The target was an SseB protein N-terminal domain-containing protein from Desulfuromonadia, possibly just one domain of it: MTELDKALTVLRQDMTDAKSQSAFYDLFLNATFYVPILDEAAEVEDNAAQKGEVLPLVIEAEGNDYLMLFDTKERLQEWTQADARYVEVPGYVLAATTMPPLHWALNAGTEYSKQFLPDEIAWLRDVVERCNAAAAKQQG

The starting binder was a nanobody: QVQLQESGGGLVQAGGSLRLSCAASGSLLDYLTTGWYRQAPGKQREFVAISYKILRFYAGSVKGRFTISRDNAKNTVYLQMNSLEPEDTAVYYCNVGRRDGSYWGQGTQVTVSA

Folding the sequences together gives this model.
Amino acid sequence: MTELDKALTVLRQDMTDAKSQSAFYDLFLNATFYVPILDEAAEVEDNAAQKGEVLPLVIEAEGNDYLMLFDTKERLQEWTQADARYVEVPGYVLAATTMPPLHWALNAGTEYSKQFLPDEIAWLRDVVERCNAAAAKQQG
Amino acid sequence: QVQLQESGGGLVQAGGSLRLSCAASGSLLDYLTTGWYRQAPGKQREFVAISYKILRFYAGSVKGRFTISRDNAKNTVYLQMNSLEPEDTAVYYCNVGRRDGSYWGQGTQVTVSA
């Protein structure tokens, strides 16, 4: 049970509570996630294969596309039932790079799973942008 | 004081190709993300492609046709656009993200004729 799991458990008691929202989303944005990737990255475009370029794994379910995120390598491996390839991505980078119509599916297959809606992800992106601007102002 | 300058836009026939460039002040190694967005007349700006390290994200409408890349030695981000369609007509903007904020270029016009 991670600190993120504990914070999610508290948030689930009242999704509108500002303290539990702040606790969960701050932990999420500062955590690092294992994002599974497609093995065909070497053949990404119609020109010569580009070494190292990869696309994230996206799963379609019920008409929605989900970017799969795992806070531990063990959770990823249990979900894939394999030694899957992945990229480690900070939560604030995920917020900055994930655009509609993508959803997130956090820790799928566990009791601490959470789906994030595109509007929720956009809100997080805005939070990160405002915090970065404030931090730059104080350093300057 | 990040400065971005796009180039490589222009007029091209449908089915053609263009390569956009974005020259950045300072080292691309200092940026967390690089990306391309576009805005057609009367529409909201939409994401085209974003990169983080080796990871790439593309808008569904351009996936398989457009490729984002970069040359760290030249501090330049690229967008290779193949199989262009009239619907790709827009002003294309370069974007970079850092811990201290998100920065935008002034844009370059791409026009795809039928």

Residues are numbered sequentially along each chain, not by an antibody scheme. Every structure here was computed, and every effect on binding is a prediction rather than a measurement.

The site on the target included a loop running from Gly52 to Pro56, a strand carrying Val87 to Pro90, and a helix bearing Tyr92, Val93 and Thr97, followed by Thr98 and Met99. The nanobody's CDR2 lay across these elements, pairing backbone to backbone with the target's Val54. Its framework residues Tyr37 and Phe47 rested on the target's Met99, while CDR1 and CDR3 reached the target's Tyr92. Each round made one change to the parent sequence, meaning the best design up to that point.

## Round 1: R56Y

The binder's Arg56, in CDR2, lay against the target's Glu53, formed a salt bridge with it, and shared a backbone hydrogen bond with Val54. R56Y was predicted to weaken binding greatly. The variant had no reliable pose, but tyrosine lacks a positive charge, so losing the salt bridge was a likely cause.

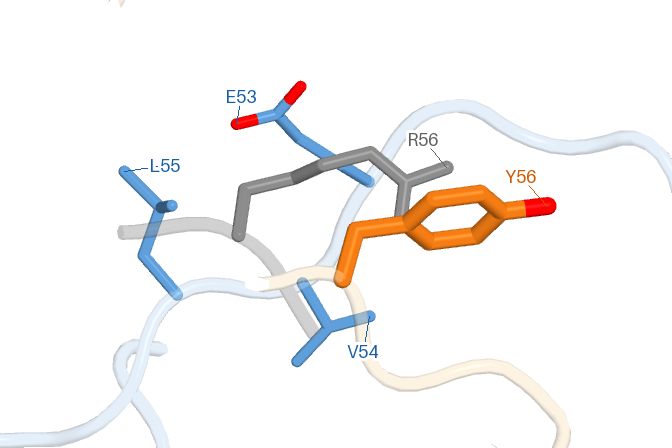
R56Y beside the target's Glu53, Val54 and Leu55, with the old side chain gray, the new one orange and target residues blue. Dashes in these pictures mark polar contacts in a single prediction; the text counts only contacts that most of the models share.

## Round 2: F57K

Next door, F57K replaced a ring that sat on the target's Pro56 and Thr97. The calculation strongly disfavored it and could not place the binder with confidence. A flexible, charged lysine was probably a poor substitute for a flat, nonpolar face against proline.

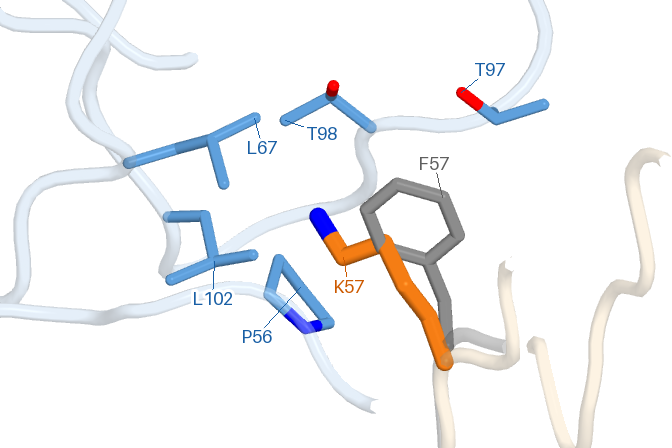
F57K laid onto the earlier design's pose, with the target's Pro56, Leu67, Thr97, Thr98 and Leu102.

## Round 3: T33S

In CDR1, Thr33 only grazed the target's Val93 and Thr97. Changing it to serine brought a large predicted loss, with no dependable pose. Such light contact hardly explained the result, though threonine's methyl group may have helped to shape the binder's surface.

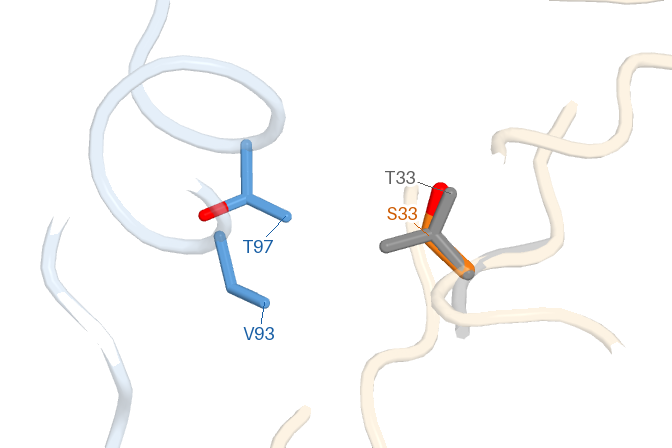
T33S overlaid on the earlier design's pose, near the target's Val93 and Thr97.

## Round 4: I50L

The binder's Ile50, in CDR2, pressed against the target's Thr97 and Met99. I50L was predicted to weaken binding sharply, and the binder's placement became uncertain. Leucine is the same size but branches farther from the backbone, which may have put bulk where there was little room.

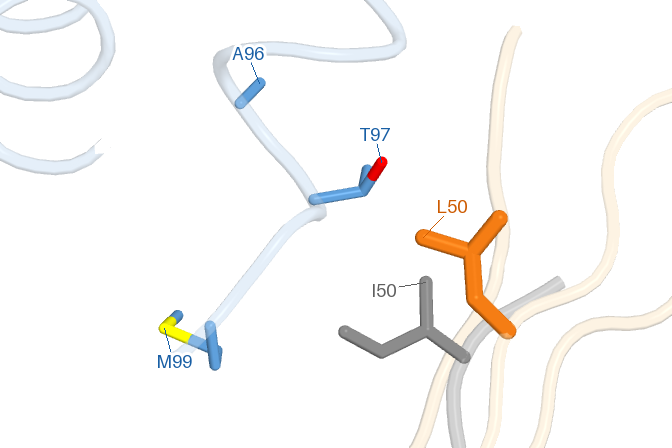
I50L with the target's Ala96, Thr97 and Met99.

## Round 5: Y58F

Y58F removed the hydroxyl from a CDR2 tyrosine that hydrogen-bonded to the target's Glu53 and leaned on its Leu55. This change was disfavored by the calculation. No trustworthy pose emerged, but since the ring remained, the missing hydroxyl and its hydrogen bond were the natural suspects.

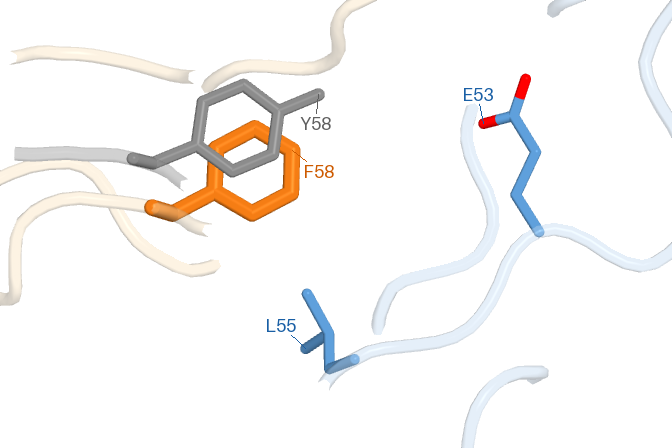
Y58F next to the target's Glu53 and Leu55.

## Round 6: Y52S

Tyr52, also in CDR2, covered the target's Val89, Pro90 and Val93. With Y52S came a large predicted loss. The model settled on no clear arrangement, and serine was presumably too short and polar to cover that hydrophobic patch.

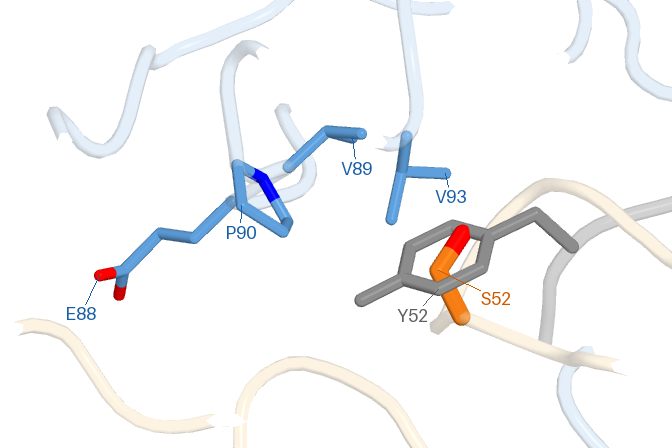
Y52S facing the target's Glu88, Val89, Pro90 and Val93.

## Round 7: R99L

In CDR3, Arg99 lay against the target's Tyr92, and its backbone hydrogen-bonded to Asn132. R99L was predicted to weaken binding, leaving the pose in doubt. Leucine may have lacked the reach, or the charged tip, that suits arginine to an aromatic neighbor.

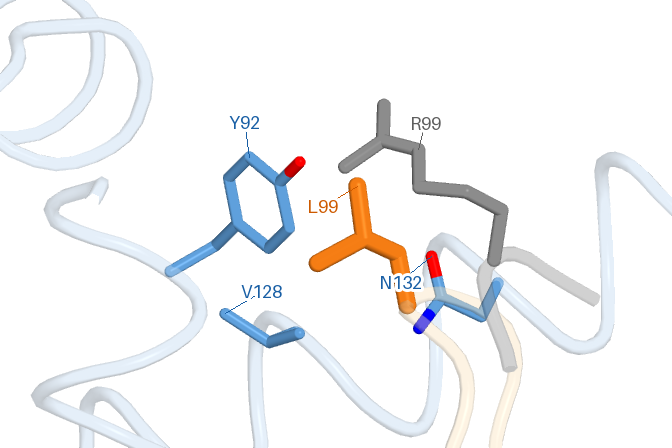
R99L placed on the earlier design's pose, with the target's Tyr92, Val128 and Asn132.

## Round 8: R99M

R99M put a longer, unbranched side chain at the same spot by the target's Tyr92 and Asn132. The result was a predicted loss, again without a convincing pose. Taken together, the two substitutions suggested that nonpolar bulk could not replace arginine's charged, hydrogen-bonding end.

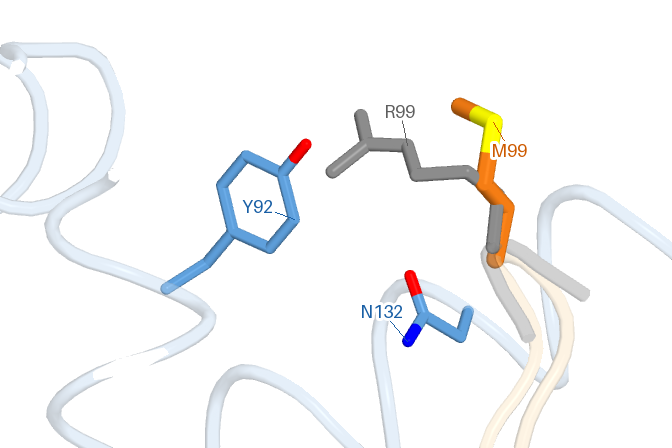
R99M superimposed on the earlier design's pose, beside the target's Tyr92 and Asn132.

## Round 9: I50S

I50S swapped the isoleucine touching the target's Thr97 and Met99 for a small polar residue. It was predicted to strengthen binding, and the variant became the parent sequence.

Ser50 gave up Met99 but stayed against Thr97 and hydrogen-bonded to its backbone. The binder's Thr33 now packed properly against the target's Val93 and Thr97, and its Phe57 reached Thr98. The smaller side chain probably let the surfaces close up while supplying a polar partner, which neither isoleucine nor leucine could offer.

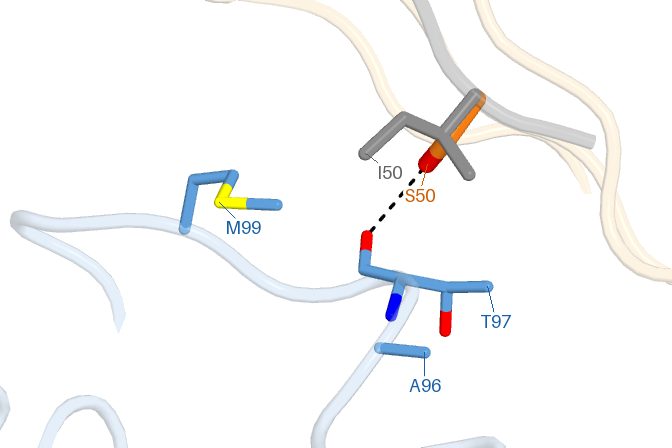
I50S by the target's Ala96, Thr97 and Met99.

## Round 10: R56Y with Ser50

R56Y was tried on the new parent sequence, where Arg56 still made its salt bridge to the target's Glu53 and its backbone bond to Val54. The calculation strongly disfavored it and found no secure pose. Evidently Ser50 could not make up for what the arginine supplied.

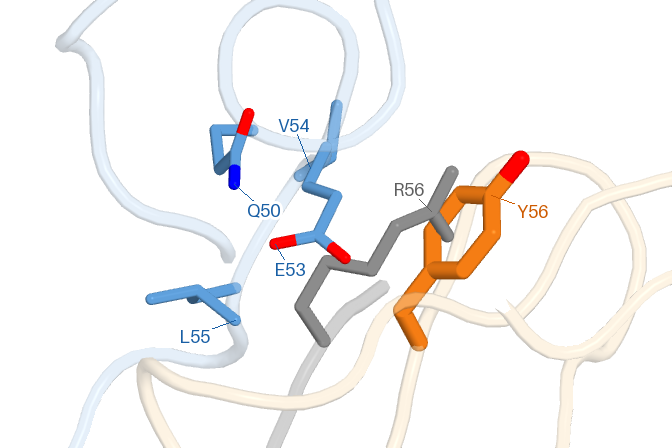
R56Y with the target's Gln50, Glu53, Val54 and Leu55.

## Round 11: F57M

By now the binder's Phe57 contacted the target's Pro56, Leu67, Thr97 and Thr98. F57M produced a large predicted loss, and the binding geometry was unresolved. Methionine is nonpolar, so hydrophobicity alone seemed insufficient; the breadth and rigidity of the ring probably mattered.

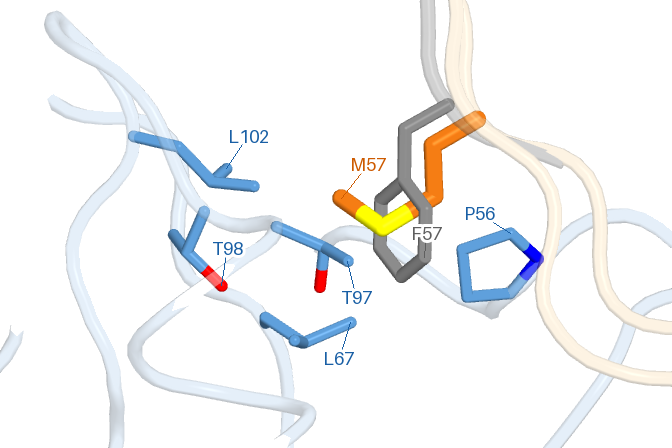
F57M among the target's Pro56, Leu67, Thr97, Thr98 and Leu102.

## Round 12: S102E

The binder's Ser102, in CDR3, had no lasting contact with the target. S102E was predicted to weaken binding severely and gave no credible pose. The contacts did not explain this, though repulsion from the target's nearby Glu129 or a disturbed CDR3 were possibilities.

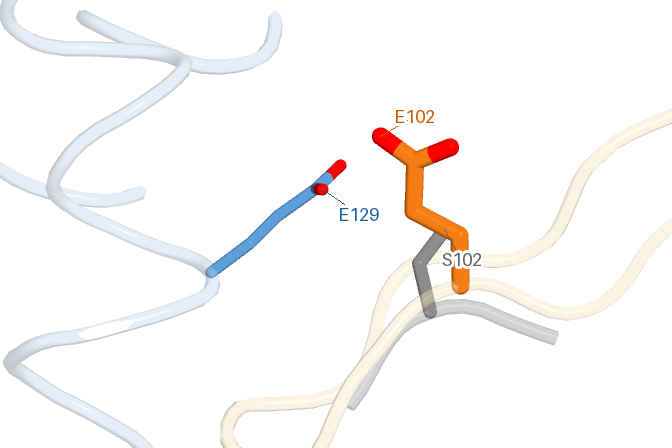
S102E and the target's Glu129.

## Round 13: R98E

R98E reversed the charge of a CDR3 residue that just brushed the target's Asn132. Predicted binding was essentially unchanged, and the parent sequence was kept. Glu98 brushed Asn132 in the same way, suggesting that this side chain was peripheral to the interface.

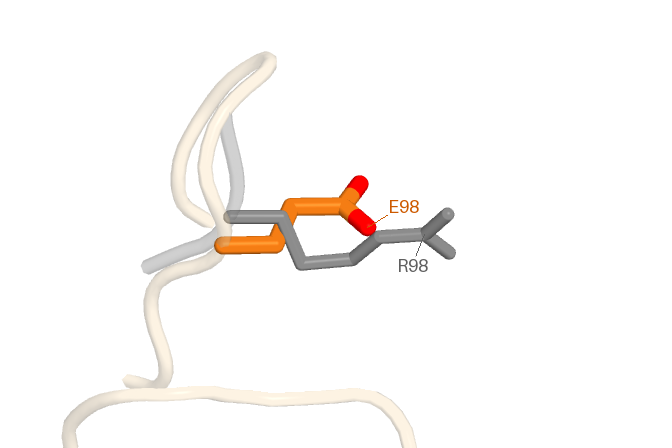
R98E, with no target residue close enough to be drawn.

## Round 14: L32D

The binder's Leu32, in CDR1, had touched the target's Tyr92 in the starting design but made no steady contact in the current parent sequence. L32D delivered a large predicted gain and was carried forward alongside I50S.

Asp32 made no steady contact either, so direct interactions did not account for the gain. Aspartate may have suited a solvent-exposed position better than leucine, or steadied the CDR1 loop.

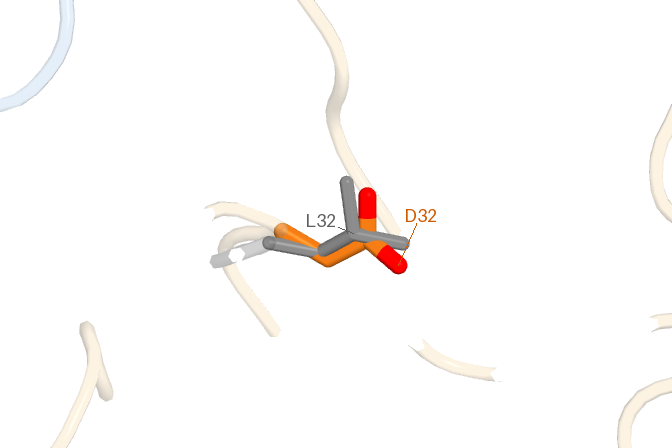
L32D, with no target residue near enough to be shown.

## Round 15: R56N

R56N placed a short, neutral amide where the binder's arginine paired with the target's Glu53 and bonded through its backbone to Val54. The calculation disfavored the change. Asn56 kept the backbone bond but lost both the salt bridge and the packing on Glu53. As with tyrosine, the likely cost was the missing positive charge opposite the glutamate.

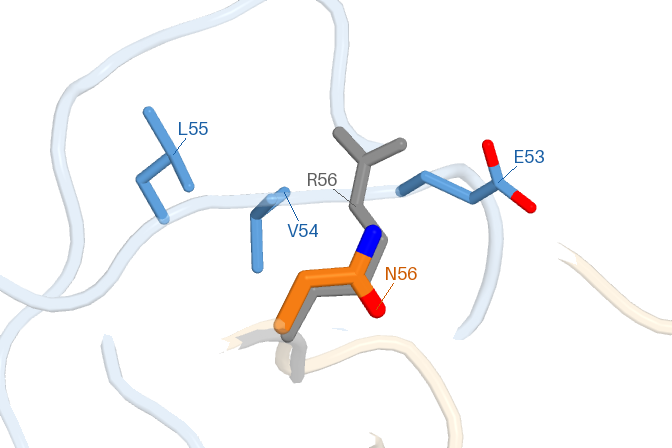
R56N alongside the target's Glu53, Val54 and Leu55.

## Round 16: F57I

F57I put a branched aliphatic residue in place of the ring spanning the target's Pro56, Leu67, Thr97 and Thr98. It was predicted to weaken binding greatly.

Ile57 held on to Pro56 alone. The binder's Ile54 also lost the target's Ala49 and Lys51, and the binder's Leu55 lost the target's Val54. A new hydrogen bond from framework Tyr37 to the target's Arg125 did not compensate. The ring apparently helped to seat the whole of CDR2, consistent with the lysine and methionine results.

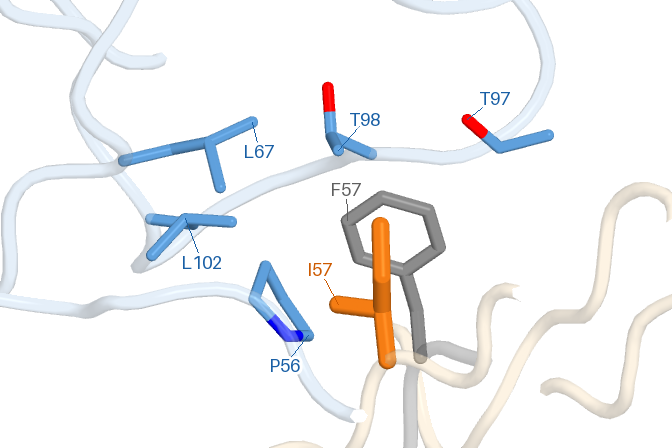
F57I amid the target's Pro56, Leu67, Thr97, Thr98 and Leu102.

## Round 17: Y58A

In this parent sequence, the binder's Tyr58 rested on the target's Leu55, without its earlier hydrogen bond to Glu53. Y58A meant a large predicted loss. Ala58 had no persistent contact, and although the binder's Asp32 gained a hydrogen bond to the target's Tyr92, that was not enough. The ring's cover of Leu55 probably mattered, in addition to the hydroxyl implicated by Y58F.

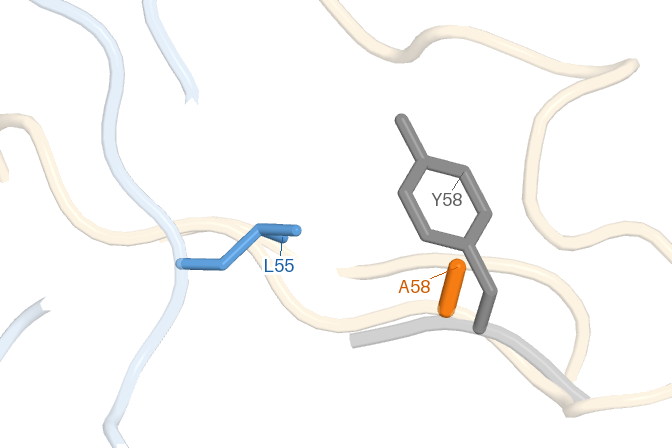
Y58A opposite the target's Leu55.

## The design and what the target wants

The best design carried I50S and L32D, a large predicted gain over the start, and its interface was modelled with confidence: QVQLQESGGGLVQAGGSLRLSCAASGSLLDYDTTGWYRQAPGKQREFVASSYKILRFYAGSVKGRFTISRDNAKNTVYLQMNSLEPEDTAVYYCNVGRRDGSYWGQGTQVTVSA

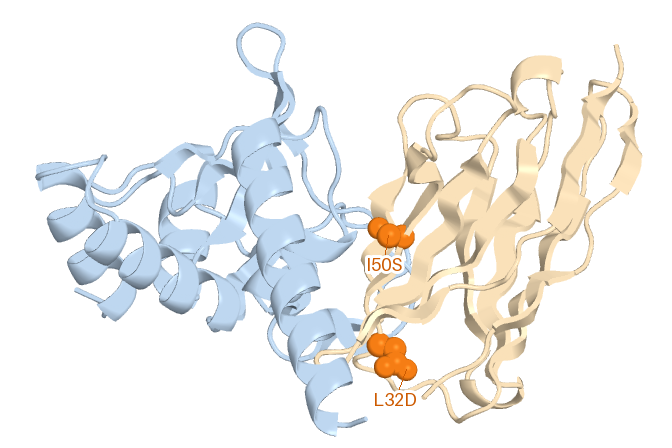
The whole final complex, with the target pale blue, the binder pale orange and the side chains that differ from the start as orange spheres.

The predictions favored an interface carried by CDR2. They preferred the binder's Tyr52 over the target's Val89, Pro90 and Val93, its Phe57 across Pro56, Leu67, Thr97 and Thr98, and its Tyr58 on the target's Leu55. At binder position 56 they favored a long, positive side chain opposite Glu53, and at position 50 a small hydrogen-bonding one against the backbone of Thr97.

Outside CDR2, they favored the binder's Thr33 against Val93 and Thr97, and its Arg99, which ended up on Tyr92 with a hydrogen bond to Asn30. Aspartate was preferred to leucine at binder position 32, for reasons that remained unclear. The binder's Ile54 and Leu55 lined the target's loop and strand, and its Tyr37 and Phe47 covered Met99, but none of these four was varied.

The calculations argued against trimming the CDR2 aromatics or Thr33, neutralizing Arg56 or Arg99, and placing a bulky aliphatic residue at binder position 50. Added negative charge depended on location: it was favored at binder position 32, tolerated at 98 and strongly disfavored at 102.